# Mutating a nanobody against an N-acetyltransferase

A tyrosine on a helix marks this site on the N-acetyltransferase of Pseudidiomarina taiwanensis, which also spans loops and arginine-bearing strands.

Target sequence: MRNNMTLQLRTASVDDLEPLLQLEQSCFDSDQLGRVNLRYLLQSPTAHVRLIEQLTHDQFSVVGYSIGLTRANSKIWRIYSLAVAAQARGQGIAARLIEDSLIRAKQLGCQTVSLEVMTTNTAALALYRRFGFEVTDLLAQYYENGEDGYRMRLTLREPN

Starting nanobody: QVQLVESGGGLVQAGGSLRLSCAASRRDFAYWVMAWFRQAPGKEREFVAKISPSGGRTTYGDSVKGRFTISRDNAEYLVYLQMDSLKPEDTAVYYCAADPGPYGDADPEYYQYWGQGTQVTVSS

Predicted structure:
Amino acid sequence: MRNNMTLQLRTASVDDLEPLLQLEQSCFDSDQLGRVNLRYLLQSPTAHVRLIEQLTHDQFSVVGYSIGLTRANSKIWRIYSLAVAAQARGQGIAARLIEDSLIRAKQLGCQTVSLEVMTTNTAALALYRRFGFEVTDLLAQYYENGEDGYRMRLTLREPN
Amino acid sequence: QVQLVESGGGLVQAGGSLRLSCAASRRDFAYWVMAWFRQAPGKEREFVAKISPSGGRTTYGDSVKGRFTISRDNAEYLVYLQMDSLKPEDTAVYYCAADPGPYGDADPEYYQYWGQGTQVTVSS
Repeated sequence: MRNNMTLQLRTASVDDLEPLLQLEQSCFDSDQLGRVNLRYLLQSPTAHVRLIEQLTHDQFSVVGYSIGLTRANSKIWRIYSLAVAAQARGQGIAARLIEDSLIRAKQLGCQTVSLEVMTTNTAALALYRRFGFEVTDLLAQYYENGEDGYRMRLTLREPN
Repeated sequence: QVQLVESGGGLVQAGGSLRLSCAASRRDFAYWVMAWFRQAPGKEREFVAKISPSGGRTTYGDSVKGRFTISRDNAEYLVYLQMDSLKPEDTAVYYCAADPGPYGDADPEYYQYWGQGTQVTVSS
């Protein structure tokens, strides 16, 4: 029997703190975003925390999220964090979160979407390139674990 | 609400030293990346240094590497910038910046919070 899984995208609230923390901890292995920082971001008007829920065994569980950051003096939407649960990979969840970020960035009048990714994360690099992101900078030893990063950017087109 | 207040600026002769301090208003300071930037008149804001939440990793702009040292005291909610071997081209308003993520950046557009700045003037 093929499972018809229901995926729902929504804005996270502070009530989602615990499942988001579990995802952060399972997806990143360095000094990860902690409880205090994540709670702050969930309440910040300049942090846009979006999540995807999946129905499994009659319960929704959080299987992915993105954190977008904006600043008053900038036209940049920064995809600060994007994570997908290991058991939910291969369902296009990352792509849906990226699409959501691009739509919301346009709605807010941003001109650029920017992100950083480890130079060794070839899967993420390929995915971002399919959306039109291009590497603009090499960031030597950018991450706490000493790994290099790439900065990638996408210029948003003005709506007519 | 986060408030960052810089202090310790002033006039100093070339070759001298100065220590800047930045006081943060929140307990969760220890979970944030802290940075110093500077801006000379008519110039873009320039990255000076950043320090990880734990204090274990520091990064410096090329123009100050070897002369400046960033450090933090998480118990007192303070970040310092020790500036040695000062040059007239170090003259600028120095800003403390903070970001709730663990990585930080040299690009000032990525920092959430900023202090009001403190003036450093290096005379020849």

Every structure and binding effect described here is computed, not measured. Residues are numbered sequentially along each chain, without an antibody scheme. All mutations are in the binder, and each candidate is built on and compared with the best design so far.

## D28Y, G101E and Y111R

In the binder's CDR1 loop, D28 rests against target V36. In CDR3, G101 grazes target N37 and Y80, and Y111 grazes R71. What do D28Y, G101E and Y111R do?

Prediction: The candidate is a far poorer predicted binder and is dropped. It has no reliable pose, so contacts cannot explain the loss.

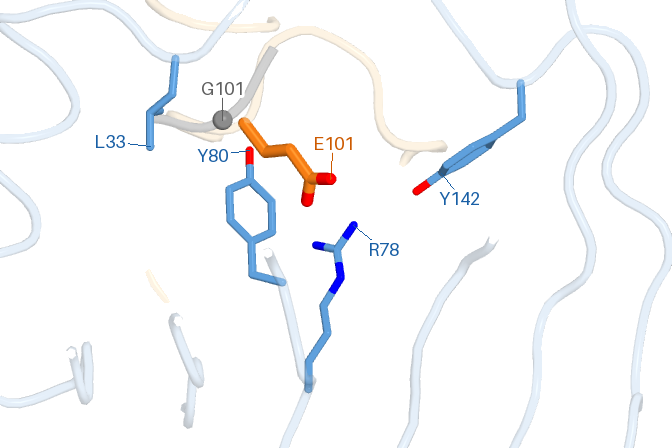
G101E overlaid on the earlier pose near target L33, R78, Y80 and Y142, with the old side chain gray, the new one orange and target residues blue. Throughout, dashed lines are the polar contacts of just the one model drawn; the description keeps to bonds found in a majority of the models.

## F29A, W32F and Y103P

In CDR1, F29 has no lasting contact and W32 brushes target N37, while Y103 in CDR3 lies against target Y142 and Y143. How do F29A, W32F and Y103P fare?

Prediction: They are predicted to improve binding greatly and are carried forward. F32 meets target Y40, P103 keeps Y142, and binder P102 gains a backbone hydrogen bond to target Y80. Proline may stiffen CDR3 in a useful shape, but no mutation can be credited alone.

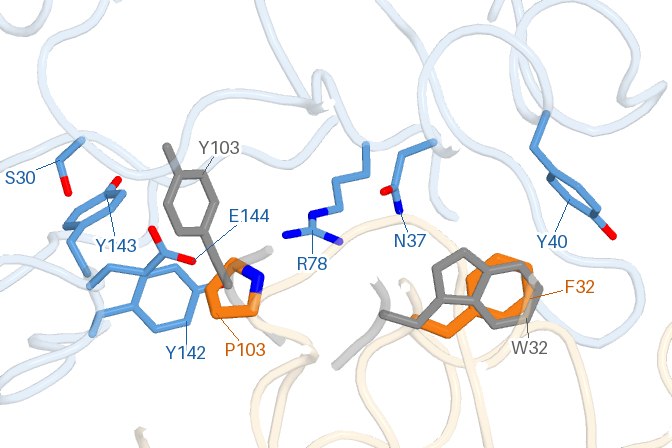
Y103P and W32F with target N37, Y40, Y142 and Y143.

## A106E

A106 in CDR3 makes no sustained contact. Does adding a charge through A106E matter?

Prediction: Predicted binding is about the same, so alanine stays. Binder Y110 gains a hydrogen bond to target R153, but the glutamate finds no partner, which probably explains the indifference.

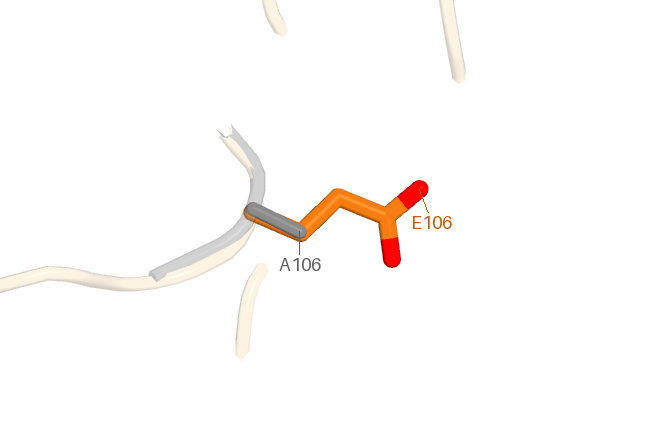
A106E, with no target residue near enough to draw.

## Y113H

Y113 in CDR3 leans on target Y40 and hydrogen-bonds to it. What comes of Y113H?

Prediction: This is a better predicted binder and becomes the best design so far. Histidine keeps both interactions. Binder V2 gains a backbone hydrogen bond to target Y40, while binder D99 loses its salt bridge to target R71, among other shifts. The smaller ring may let the nanobody settle differently around Y40.

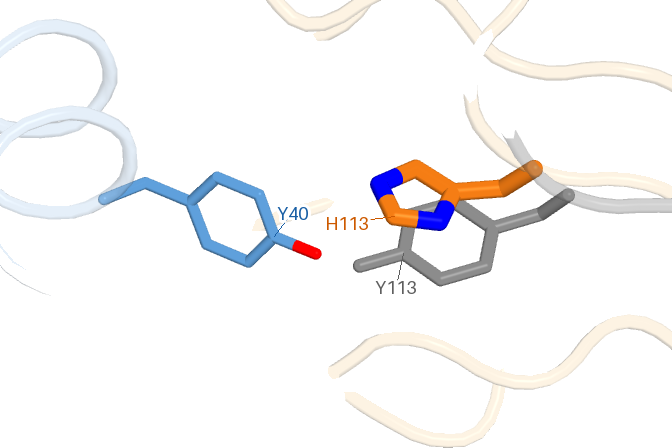
Y113H beside target Y40.

## A30S

A30 in CDR1 has no regular partner on the target. What does the hydroxyl of A30S do?

Prediction: Computed binding hardly changes, and alanine is retained. Serine makes no steady contact either, presumably because the target is out of reach.

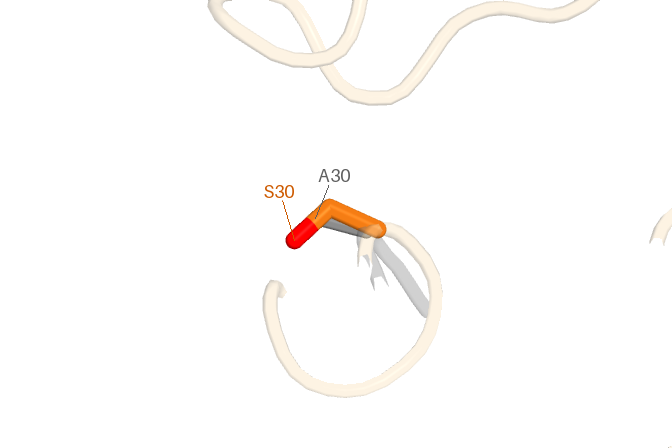
A30S, with no target residue within drawing distance.

## Y31R

Y31 in CDR1 sits against target V36 and makes a backbone hydrogen bond to N37. How does Y31R compare?

Prediction: It is predicted to impair binding severely, so tyrosine stays. Arginine keeps both contacts and the D99 salt bridge returns, but binder Q1, V2 and D28 lose contacts with target Y40. An aromatic ring may suit the hydrophobic valine better than a flexible, charged chain does.

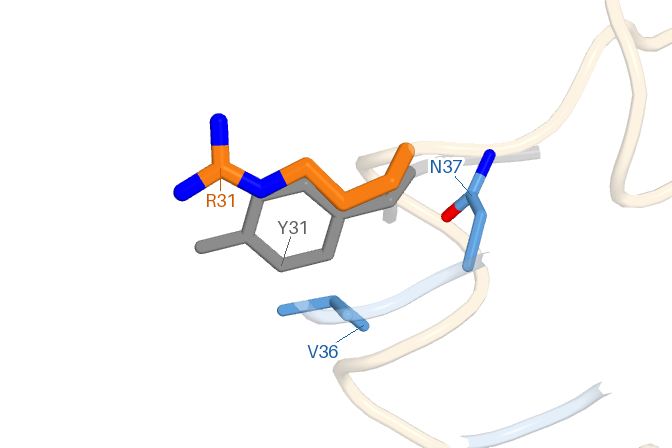
Y31R with target V36 and N37.

## F32L, D107Y and E109S

F32 in CDR1 contacts target Y40. In CDR3, D107 skims target R151 and R153, while E109 forms a salt bridge with R71, hydrogen-bonds to S74 and touches I76. What follows from F32L, D107Y and E109S?

Prediction: The result is a much poorer predicted binder and is set aside. Y107 reaches target I76 and R153, but L32 loses Y40 and S109 keeps only a backbone hydrogen bond to R71. The losses plausibly outweigh the new packing.

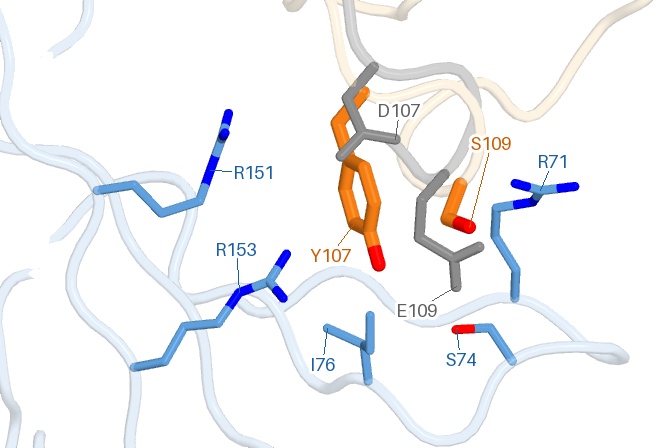
E109S and D107Y among target R71, S74, I76, R151 and R153.

## Y111T

The large ring of Y111 in CDR3 comes with only slight contact to target R71. What happens with Y111T?

Prediction: Threonine is predicted to improve binding and is kept. T111 makes a backbone hydrogen bond to R71, binder Q1 bonds to target S44 and T46, and binder R26 meets target Y40. Binder E109 gives up its salt bridge and its bond to S74. Removing bulk may allow a closer fit elsewhere.

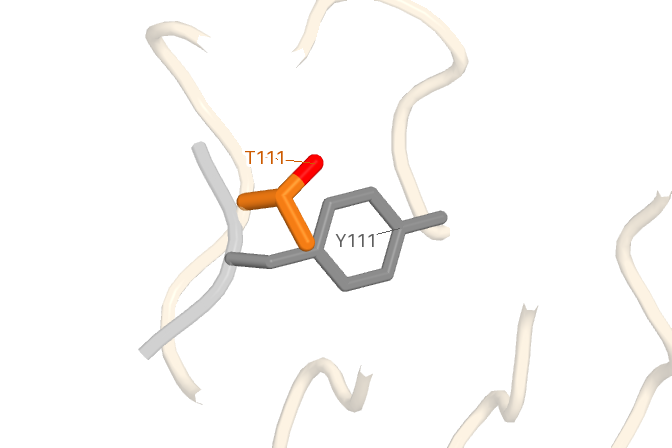
Y111T, with no target residue close enough to show.

## Y31V, P102D and Y110V

Y31 in CDR1 touches target V36 and N37. In CDR3, P102 contacts target D31, Y80 and E144, while Y110 nestles among I76, R78, S114 and R151 and hydrogen-bonds to R153. What is the effect of Y31V, P102D and Y110V?

Prediction: They are predicted to impair binding sharply and are discarded. No dependable pose emerges. Losing ring packing is a possible cause, but the mutations cannot be separated.

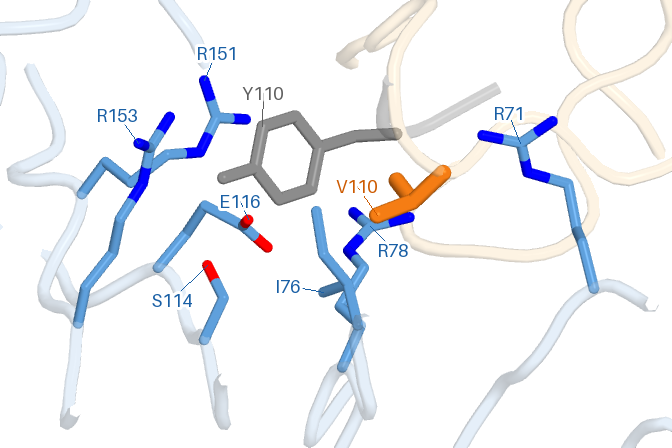
Y110V overlaid on the earlier pose near target I76, R78, S114, R151 and R153.

## G101A

G101 in CDR3 lightly touches target L33, N37 and Y80. How is the methyl group of G101A received?

Prediction: The candidate is a comparable predicted binder, and glycine remains. Alanine packs against target Y80, but neighboring contacts both form and break, perhaps cancelling out.

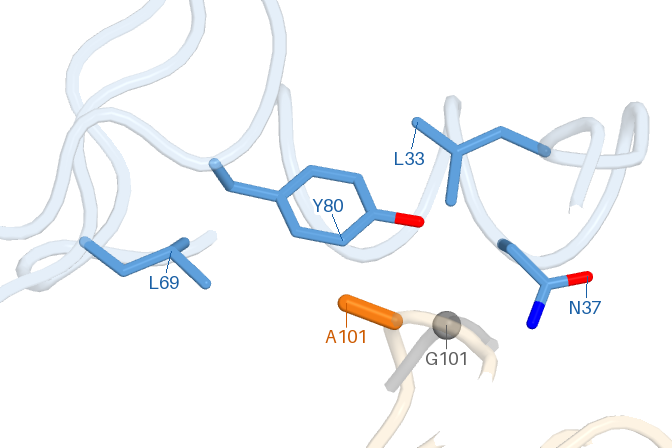
G101A with target L33, N37, L69 and Y80.

## G104S, D107E and Y110I

In CDR3, G104 skims target Y142, D107 skims R151, and Y110 lies across the target's strands. Where do G104S, D107E and Y110I lead?

Prediction: They give a far poorer predicted binder and are not kept. S104 and E107 remain marginal contacts. I110 holds target I76 and R78 but loses S114, R151 and R153, making it the likeliest cause, though it is not tested alone.

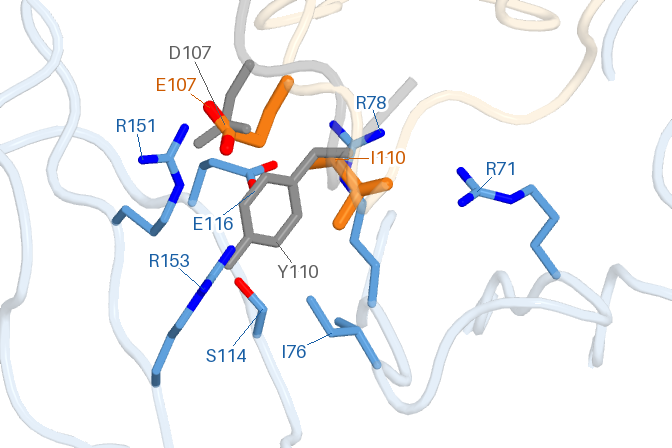
Y110I and D107E near target I76, R78, S114, R151 and R153.

## G101N, P108S and E109S

In CDR3, G101 brushes target Y80 and P108 brushes R71, while E109 touches I76 and makes a backbone hydrogen bond to R71. What about G101N, P108S and E109S?

Prediction: Together they are predicted to impair binding greatly, so none is adopted. N101 meets target Y80, but S109 loses I76 and binder Q1 loses target S44, P45 and T46. Removing the proline may also loosen the loop.

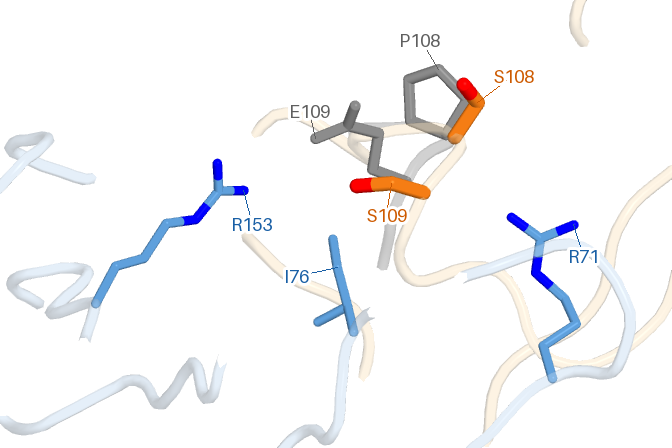
E109S and P108S beside target R71, I76 and R153.

## R26L, D105K and Y110F

R26 in CDR1 rests on target Y40. In CDR3, D105 forms a salt bridge with target R151 but lies near the like-charged E116, and Y110 bonds to R153. How do R26L, D105K and Y110F turn out?

Prediction: This much poorer predicted binder is dropped. L26 nearly loses Y40, K105 loses the salt bridge and approaches positively charged target R78, and F110 keeps its packing but loses its hydrogen bonds. Repulsion and the missing hydroxyl may both contribute.

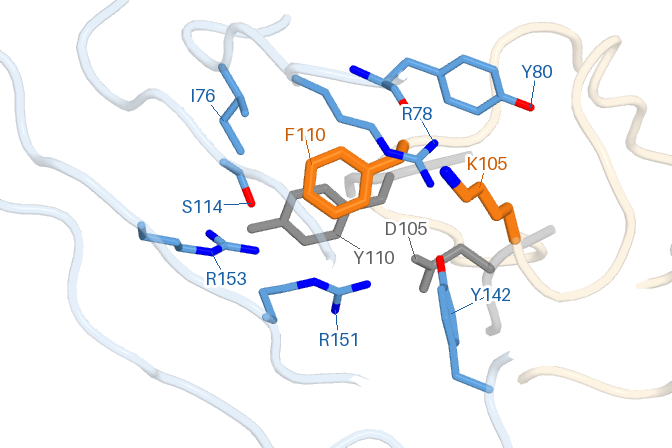
Y110F and D105K with target R78, Y80, Y142, R151 and R153.

## Y110E

Binder Y110 contacts target I76 and S114, along with the arginines R78, R151 and R153. What does the negative charge of Y110E bring?

Prediction: It is predicted to impair binding heavily, and tyrosine stays. The candidate cannot be placed with confidence. This patch probably needs a broad ring against its nonpolar surfaces, which opposite charge cannot replace.

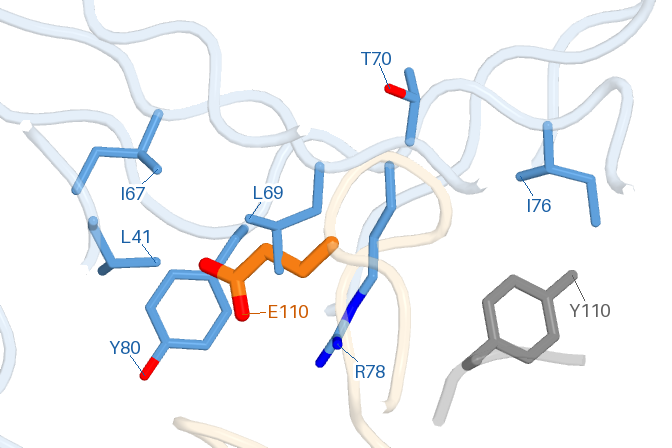
Y110E overlaid on the earlier pose, with target L69, I76, R78 and Y80.

## D28V

D28 in CDR1 lies against target V36 and Y40. How does the nonpolar D28V perform?

Prediction: Predicted binding is essentially level, so aspartate stays. Valine touches the same residues, suggesting that this contact depends little on charge.

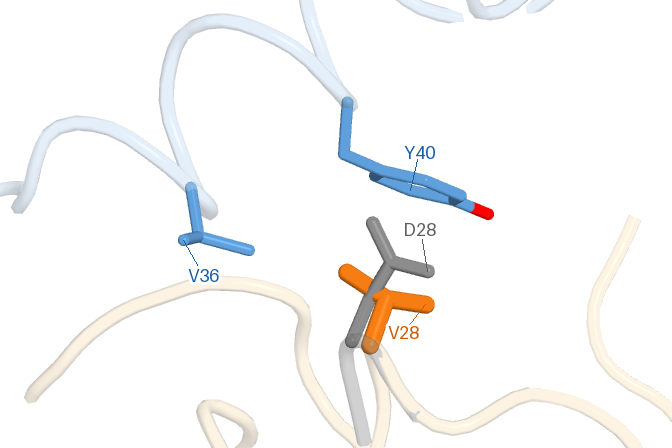
D28V next to target V36 and Y40.

## D105S, T111W and H113Y

In CDR3, D105 engages target R151 and Y142, T111 bonds to R71, and H113 bonds to Y40. What results from D105S, T111W and H113Y?

Prediction: The candidate is a far poorer predicted binder and is not kept. S105 trades the salt bridge for a hydrogen bond and loses Y142. W111 and Y113 keep their contacts, but binder Q1 loses its bonds to target Y40, S44 and T46. Renewed bulk may contribute, since smaller residues are favored at both positions when tried singly.

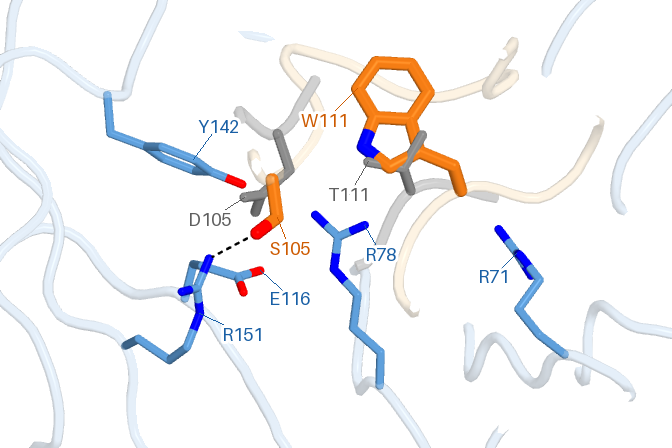
D105S and T111W among target R71, R78, E116, Y142 and R151.

## What this target wants

The best design overall carries F29A, W32F, Y103P, Y111T and Y113H, and is a far better predicted binder than the start, with a confidently modelled interface.

Final sequence: QVQLVESGGGLVQAGGSLRLSCAASRRDAAYFVMAWFRQAPGKEREFVAKISPSGGRTTYGDSVKGRFTISRDNAEYLVYLQMDSLKPEDTAVYYCAADPGPPGDADPEYTQHWGQGTQVTVSS

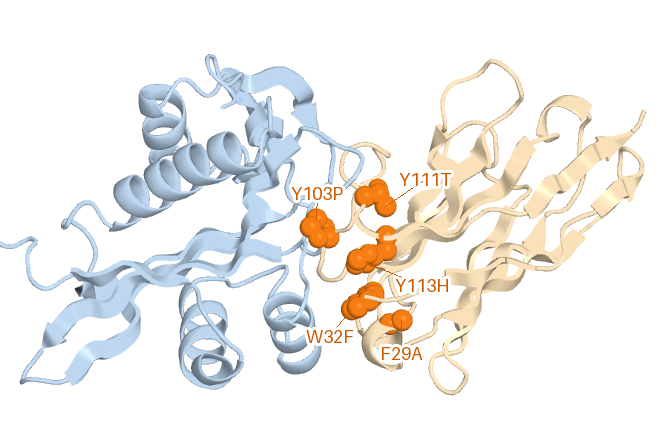
The final complex, with the target pale blue, the binder pale orange and side chains that differ from the start as orange spheres.

The predictions favor surrounding target Y40 with the binder's N-terminus, R26, D28, F32, P100 and H113, while keeping Y31 against target V36. Histidine at 113 and threonine at 111 each outperform tyrosine. A29, F32 and P103 are supported only as a group.

On the target's strands, they favor tyrosine at binder position 110, offering both a ring and a hydroxyl. Less certainly, they favor aspartate at 105 opposite target R151, and prolines at 102 and 103 along the target loop containing Y142.

They disfavor arginine at 31, glutamate at 110, and combinations that strip ring contacts or put a positive charge near target R78. The mutations tried singly at 28, 30, 101 and 106 make little predicted difference.